# A minibinder against the strands and helices of a Cas6b domain

One phenylalanine stands out at this site, sitting on a target strand with three side chains of the starting binder gathered around it. The target is a bacterial Cas6b C-terminal domain-containing protein, and its partner is a 73-residue minibinder. All the structures and binding outcomes here come from computation, and none has been measured.

Target sequence: MHNYSSYDIVPMLNGKYRDRYLYPRVQVKVLNENIFIIGIGNGADAVLRLIDNIKSLDFGNITFEILDKKVDEDENVFQYREKPFNYQFITSWAALNKNTWKAFNRMEAENKINYLNKLLEKNLAFISNELKLTTPNKLLSMIKVASIDPASIDNKWGAFDGMFKTNFNLPSFIGLGNGITRGYGTLFNEQTCQIFNKDDLGLQDLNEKTCFKSELDEIHSDDFDKLNARKNKKNHGLKRKKIKRSKSVSNNSNNKNKDSEPNFNTEIYHQKQHKV

Starting binder: SIKLEKEVTEEDLKNAEGQVKTVMQYLKKLVPFSEKQLDQIKADLRKAMTDGDNDPNDGRVATFGIKVVDKDN

Predicted structure:
């Protein structure tokens, strides 16, 4: 149901810097009175050296306790598996930017949840491309949210609470979407997290009678590149929609191809408008 | 809010030096390291993030946790 103990998750509060061009390789999260420092890829080496440095120092008068299991290094993370994992957002997922929020508001409710699942797939593909992972045989995904009415963050991001499934093995406490360095979109991996369980974080299953659930989607390897933000041929996605529709949501593709804003931007966790 | 020693640009966050600086400023606010400890940690982070190949293979993750302990007395 509710809380992260007496401490809220503390995002990086300085809005003066943004990680527009990179998935953040070092992330800091405050969860349930614990400070987590997560290193990803080359950031993992930096965090490992930090651990060694801290272990070698004498903190004569300590106002904190070092967790015993503080390195969760798993060679299987950031890999695609046959079996999907279950994830919950510990903090709201800032899925929508200005452009996608406008498009989202004009959709019928049925289309909204599947649109969110597509944004999730773009977020996952962004991580995969940033880490230069091998294209998977397939990406599986399905999202559930408590409400399809987004919460507003600074009048620029639309955020959702919920859970999702994917066969992409992700470590707990990393972020998805916009505002990762501010703590939005922080993940809990239900199968692999050993530090907390759902009760420690106040996470509860969604009410099945009132939640909004997407169809299970499959993106095969030949379509995976369409999730990549570098693609400048946007019409490719429209030609493949009937493959995705062969079993799922009867959302017809009722002319949204050209009239809607052209980019499903996988760079959505920082919408950069201009120079900086 | 946390103020950085200098304006961090988006270009600063695209490279290891900018990410090191960001981490150090955050750590400085959360953990009471001495200045000497902070200098040592900064040097170690910089070295680890700039040594060798910056094109990681990159399913690796390292998570480090610190529990804040309330000192009642």
């Amino acid at each position: 149901m509710h809380n992260y103990s007496s401490y809220d998750i503390v995002p990086m509060l300085n809005g003066k810097y943004r990680d527009r061009y990179l998935y953040p390789r070092v992330q800091v999260k405050v969860l349930n009175e614990n400070i987590f420092i997560i290193g990803i890829g080359n950031g993992a080496d930096a965090v490992l050296r930090l651990i060694d440095n801290i272990k070698s120092l004498d903190f004569g008068n300590i106002t904190f306790e070092i967790l015993d299991k503080k390195v969760d290094e798993d060679e299987n993370v950031f890999q695609y598996r046959e079996k999907p994992f279950n994830y919950q957002f510990i903090t709201s997922w800032a899925a929508l930017n200005k452009n996608t929020w406008k498009a989202f508001n004009r959709m019928e409710a049925e289309n909204k949840i599947n649109y969110l699942n597509k944004l999730l797939e773009k977020n996952l593909a962004f991580i995969s491309n940033e880490l230069k992972l091998t294209t998977p045989n397939k990406l599986l995904s399905m999202i559930k949210v408590a409400s399809i009415d987004p919460a507003s963050i600074d009048n620029k991001w639309g955020a959702f609470d919920g859970m999702f499934k994917t066969n992409f093995n992700l470590p707990s406490f990393i972020g998805l979407g916009n505002g990762i360095t501010r703590g939005y979109g922080t993940l809990f991996n239900e199968q692999t997290c050993q530090i907390f369980n759902k009760d420690d974080l106040g996470l509860q299953d969604l009410n099945e009678k009132t939640c909004f659930k997407s169809e299970l989607d499959e993106i095969h390897s030949d379509d995976f590149d369409k999730l990549n933000a570098r693609k400048n041929k946007k019409n490719h996605g429209l030609k493949r929609k009937k493959i995705k529709r062969s079993k799922s949501v009867s959302n017809n593709s009722n002319n949204k191809n050209k009239d809607s804003e052209p980019n499903f931007n996988t760079e959505i966790y920082h919408q950069k408008q201009h120079k900086v | 809010s946390i103020k950085l020693e200098k304006e961090v640009t988006e270009e600063d966050l695209k490279n290891a030096e900018g990410q090191v600086k960001t981490v150090m400023q955050y750590l400085k606010k959360l953990v009471p390291f001495s200045e000497k400890q902070l200098d040592q940690i900064k040097a170690d982070l910089r070295k680890a993030m700039t040594d060798g190949d910056n094109d990681p293979n990159d399913g690796r993750v390292a998570t480090f946790g610190i529990k804040v302990v309330d000192k009642d007395n």

That phenylalanine is target F64, and its neighbors are binder V31, I66 and V69. The binder's strand, residues 61 to 69, pairs with target strands through backbone hydrogen bonds. Its second and third helices cover a hydrophobic surface that includes target V26, V28, I35, L50 and I54. Two salt bridges join binder D44 to target R49 and binder R60 to target D45. Each variant is built on the best design so far, the template, and is judged against it.

## The approach to the binder's strand

The first variant swaps Y to L at position 26, in the second helix, and D to W at position 58, in the loop before the strand. Predicted affinity is about the same. The leucine keeps the tyrosine's contact with target V28 and adds V30. The tryptophan rests on target L131, where the aspartate only grazes the surface. The pose shifts, bringing binder D55 against target G41 and N42 but costing binder R60 a hydrogen bond to the G41 backbone. Gains and losses may cancel, and the starting design remains the template.

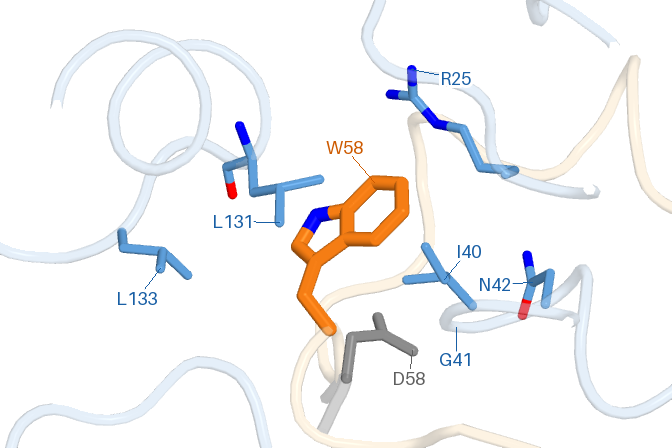
D to W at binder position 58, with the old side chain gray, the new one orange, and target residues including G41, N42 and L131 blue. Only one of the repeated predictions is pictured each time, with dashes for its possible hydrogen bonds; the discussion ignores those that don't recur across predictions.

With K to R at position 14, in the first helix, and V to R at position 61, on the strand, predicted affinity falls. In the template, binder K14 has no lasting partner, while V61 nestles against target F78 and P171. The variant cannot be placed reliably on the target, so there are no new contacts to read. A long, charged arginine is probably a poor fit for the valine's nonpolar niche, though the two swaps are not separated. Neither is kept.

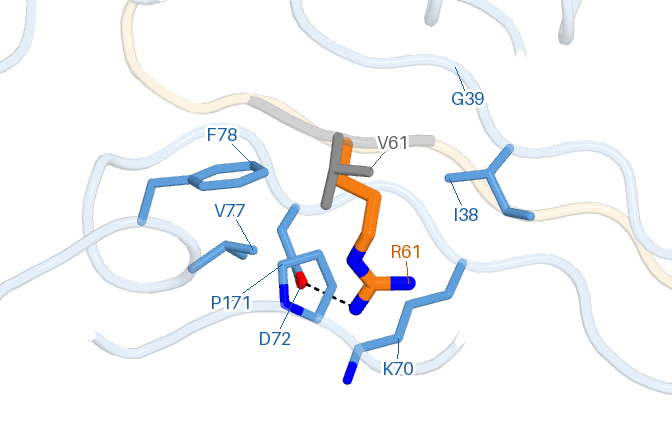
V to R at binder position 61, with target V77, F78 and P171 among the residues drawn.

## Along the target's helix

A single swap, V to F at position 31, is predicted to boost binding greatly. This residue lies in the loop between the binder's second and third helices. Valine reaches only target F64, whereas phenylalanine meets target I54, L57, F59 and F64 together. The likely explanation is that the ring fills a hydrophobic hollow too roomy for valine and buries more nonpolar surface. The binder also resettles: its N15 engages target R18, its T22 meets target T181, and its V69 slips off target F64. This variant becomes the template.

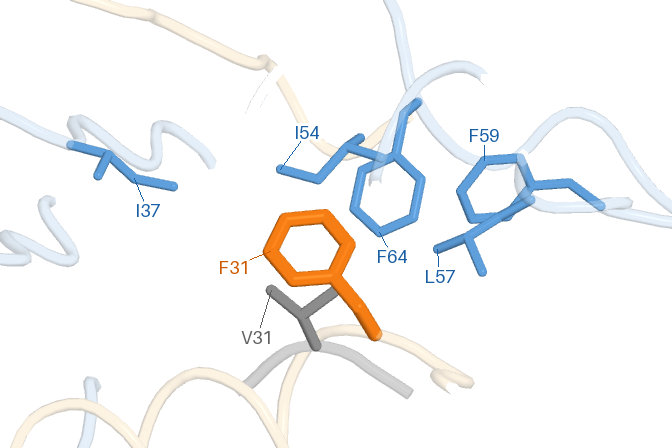
V to F at binder position 31, with the old binder laid onto the new pose, among target I37, I54, L57, F59 and F64.

The next variant combines E to K at position 7, D to K at position 44 and N to Y at position 54, and predicted affinity is far lower. Binder E7 and N54 are loop residues without steady target contacts, but D44, on the third helix, lies against target R49 and forms a salt bridge with it. No trustworthy pose emerges for the variant. Charge reversal is the natural suspect, since lysine would face an arginine, although the loop swaps may contribute. The template stays as it is.

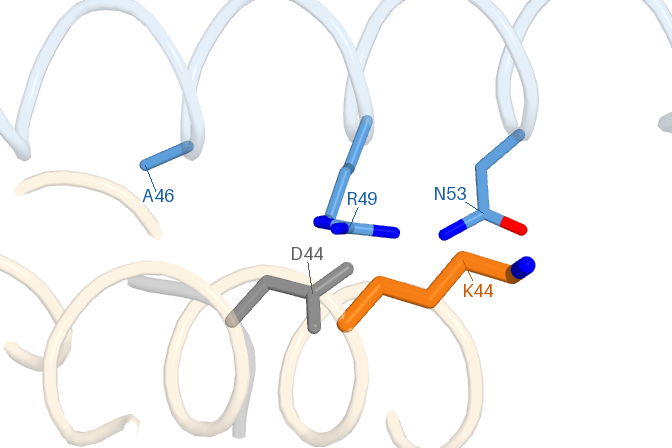
D to K at binder position 44, beside target A46, R49 and N53.

## Both ends of the binder's strand

Swapping G to V at position 52 and D to P at position 58 is predicted to improve binding. Both sit in the loop leading into the strand. The glycine hardly reaches target N42, while the valine leans on target L22 and R25. At position 58, the aspartate's contact with target G41 gives way to proline against L131. As the pose adjusts, binder Q19 gains target T181, binder V61 gains target V77, and binder A62 loses target V47.

Both new residues add nonpolar surface and restrict the backbone, so they may steady the loop. Touching L131 is no guarantee of a gain, since the earlier tryptophan does that too, and neither swap can be credited alone. Both enter the template.

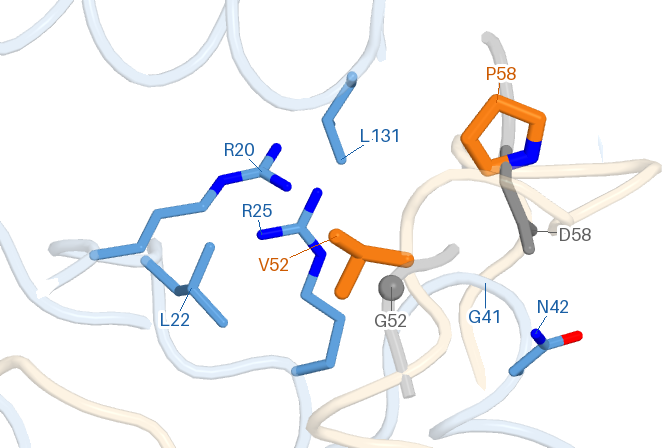
G to V at binder position 52 and D to P at position 58, with target L22, R25, G41, N42 and L131.

Predicted affinity holds level with K to L at position 6 and V to K at position 69. Position 6, in the N-terminal loop, only skims the target with either side chain. At the far end of the strand, the valine is by now loosely engaged, and the lysine makes a backbone hydrogen bond with target E65 and lies along L67. Binder R60 and K71 also gain hydrogen bonds, but binder N15 lets go of target R18 and binder I66 loses its side-chain contact with target I35. It looks like an even trade, and the variant is set aside.

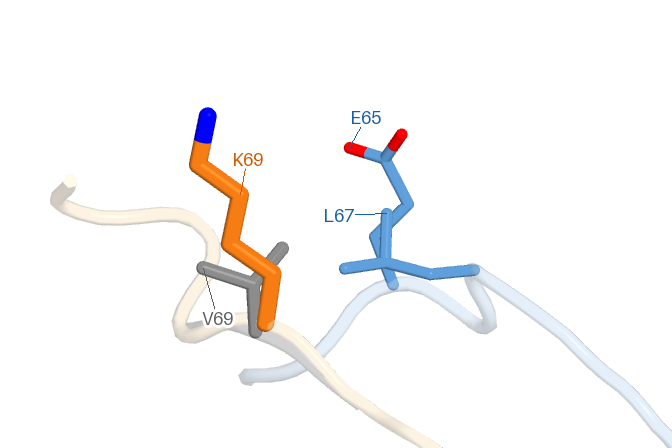
V to K at binder position 69, next to target E65 and L67.

## The second helix and the outlying loops

On its own, T to I at position 22 leaves predicted affinity essentially unchanged. Both residues are beta-branched, and from the second helix both touch target T181, so the threonine's hydroxyl seems dispensable. A salt bridge appears between binder E10 and target K156 without evident benefit. The template is unaltered.

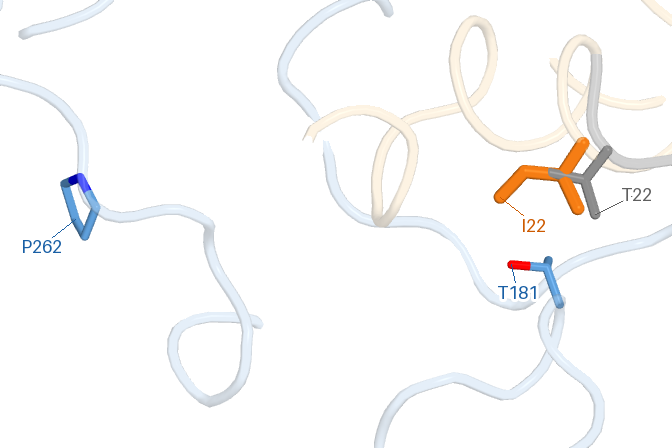
T to I at binder position 22, with target T181 and P262.

K to Q at position 3 together with D to R at position 53 is computed to be neutral. Position 3 goes from a glancing contact to no steady one. Binder D53, in the loop after the third helix, forms salt bridges with target R20 and K132, whereas the arginine merely brushes K132. Binder K6 also ends up near the like charge of target R20. One would expect a penalty, and the contacts do not explain its absence. Neither swap is carried forward.

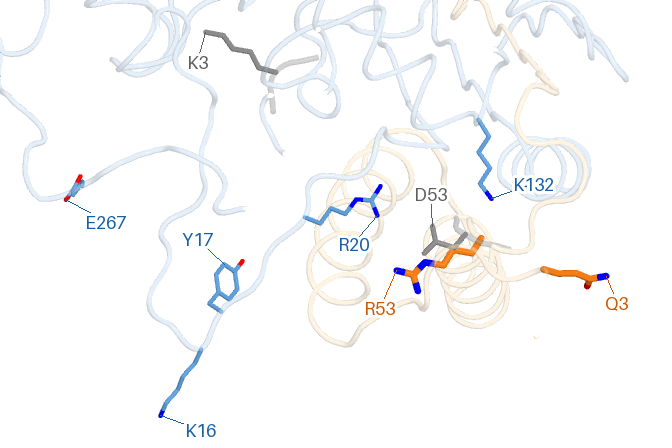
D to R at binder position 53 and K to Q at position 3, with target residues including R20, K132 and E267.

When L to V at position 4, K to L at position 6 and T to I at position 22 come together, predicted affinity rises. Locally there is little to see. Binder positions 4 and 6 remain marginal, now near target V30 and R182 respectively, and I22 touches target T181 just as threonine does. The pose shifts, however: binder I2 settles on target E33 and I35, and binder A16 pairs its backbone with target R20. Meanwhile binder K14 and N15 leave target Y21 and R18.

The gain may come from this reseating of the N-terminal region. The swaps at 6 and 22 have each appeared in a neutral variant, but the one at 4 is not tested alone, so the credit belongs to the combination. All three join the template.

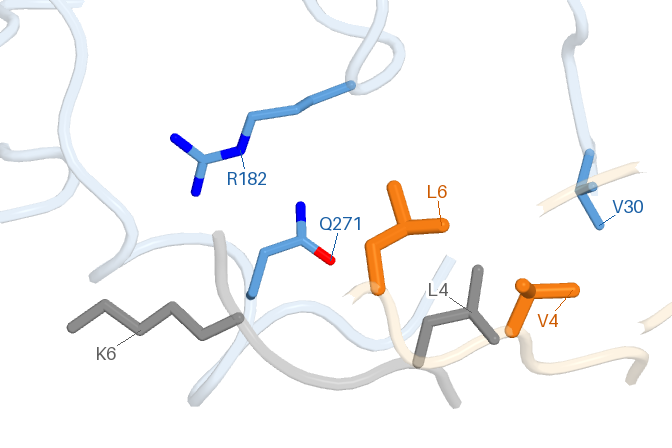
L to V at binder position 4 and K to L at position 6, with the old binder laid onto the new pose and target V30, R182 and Q271 drawn.

## The C-terminal loop and the flanking helices

K to R at position 71 makes no appreciable difference to predicted affinity. In this loop beyond the strand, the lysine touches target T63 and E65 and shares a backbone hydrogen bond with T63. The arginine gives up T63 and forms a salt bridge with E65. An ion pair at the edge of an interface competes with water, which may be why the exchange brings nothing. The template keeps its lysine.

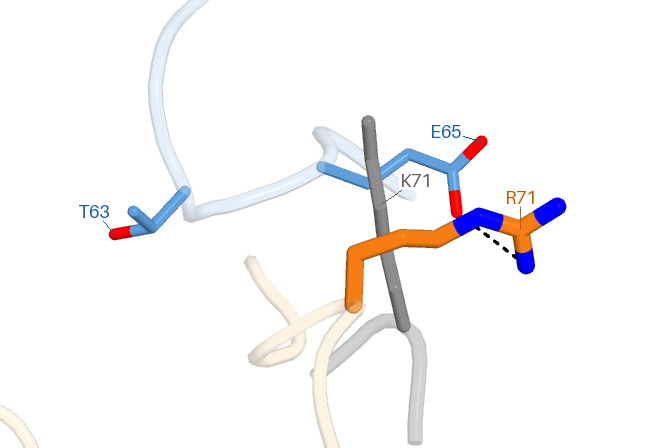
K to R at binder position 71, alongside target T63 and E65.

For M to Y at position 49, in the third helix, predicted affinity is much like the template's. Methionine lies on target P24 and V26. Tyrosine turns to target L22 and R25 and hydrogen bonds to the R25 backbone, while contacts near the binder's N terminus reshuffle. The ring apparently exchanges one patch for another of similar worth, and methionine stays.

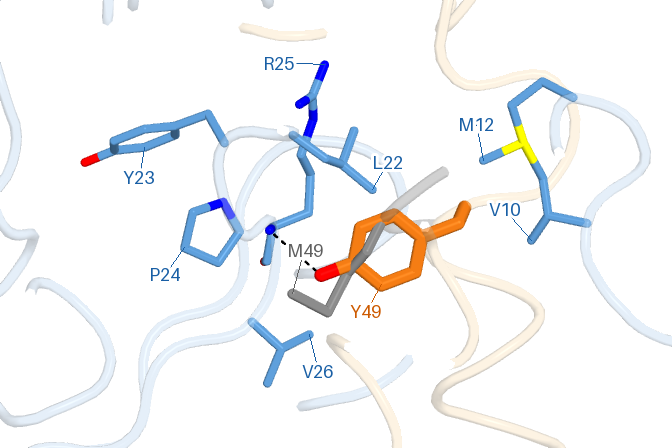
M to Y at binder position 49, with target L22, P24, R25 and V26 among the residues shown.

The combination of L to R at position 13, D to T at position 44 and D to E at position 51 is predicted to impair binding. Binder L13, in the first helix, sits against target W157 and R182; the arginine loses those contacts and comes close to the positive charge of target K156. Threonine at 44 touches target A46 but cannot make the salt bridge to R49. Position 51 is peripheral with either acid.

Repulsion at 13 and the lost ion pair at 44 are both plausible causes. Both variants that remove D44 fare worse, which suggests that it matters, though neither isolates it. These swaps are dropped.

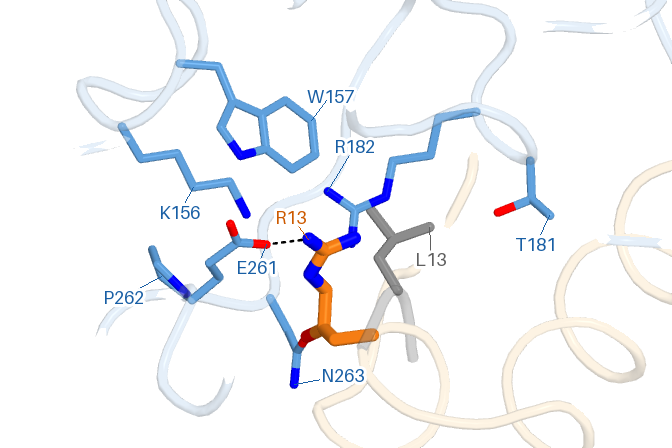
L to R at binder position 13, with target residues including K156, W157 and R182.

## In and around the paired strands

D to Q at position 55 with K to T at position 71 is predicted neither to boost nor to diminish binding. These sit in the loops on either side of the strand. Glutamine preserves the aspartate's hydrogen bond to the backbone of target N42, though it no longer touches G41. Threonine retains the backbone pairing with target T63, adds another hydrogen bond there and reaches target F64. The main interactions survive without either charge, which probably explains the tolerance. The template does not change.

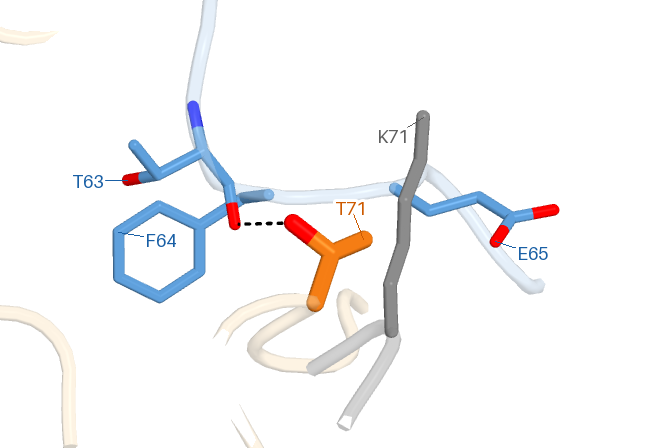
K to T at binder position 71, with target T63, F64 and E65.

In the middle of the strand, G to Q at position 65 leaves predicted affinity about where it is. The backbone hydrogen bond to target K70 persists, and the new side chain lies over target F36 and hydrogen bonds to N34. There is evidently room for it, but the cost of ordering and desolvating a flexible polar group may offset those contacts. Glycine is retained.

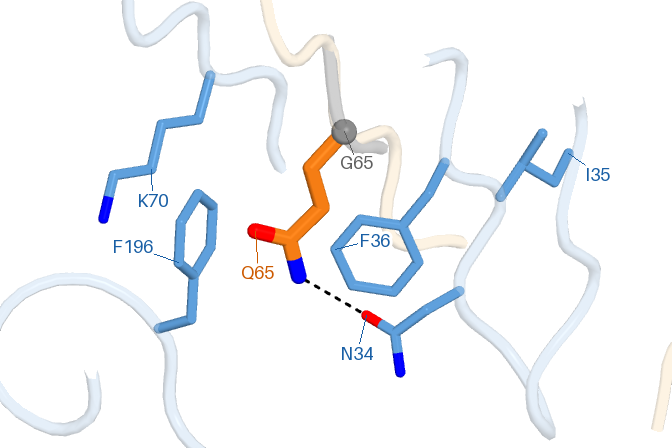
G to Q at binder position 65, with target residues including N34, F36 and K70.

## The interface as a whole

The best design of the series carries six swaps: L to V at position 4, K to L at position 6, T to I at position 22, V to F at position 31, G to V at position 52 and D to P at position 58. Its predicted affinity is far higher than the starting design's, and its interface is modelled with confidence.

Final binder: SIKVELEVTEEDLKNAEGQVKIVMQYLKKLFPFSEKQLDQIKADLRKAMTDVDNDPNPGRVATFGIKVVDKDN

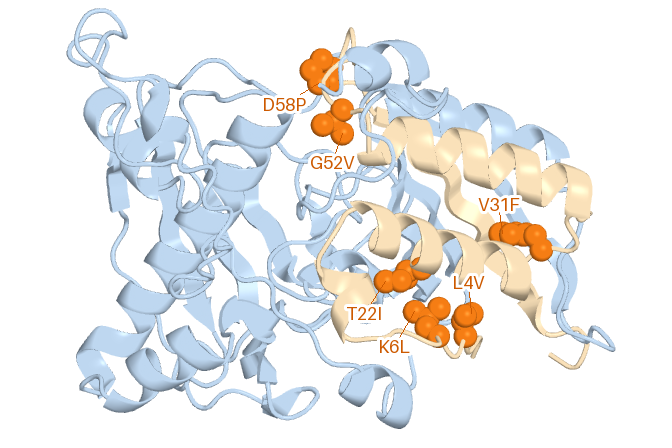
The whole final complex, with the target pale blue, the binder pale orange and the side chains that differ from the start as orange spheres.

The predictions favor a binder that pairs its strand with target backbone on both sides and covers the adjoining hydrophobic surface with nonpolar residues such as V23, L27, L30, I41 and L45. The clearest preference is for phenylalanine over valine at binder position 31, which in the final complex lies against target I37, I54 and L57. Valine at 52 and proline at 58 are favored as a pair, and V4, L6 and I22 as a group.

On less direct evidence, the predictions favor a compact hydrophobic residue at binder position 61, a nonpolar one at 13 beside target W157, and an acid at 44 facing target R49. Positive charge is best avoided at all three, since each variant that puts it there is computed to be unfavorable, albeit alongside other swaps. Binder positions 26, 49, 53, 55, 65, 69 and 71 tolerate the replacements tried, but extra hydrogen bonds or salt bridges among them bring no predicted gain.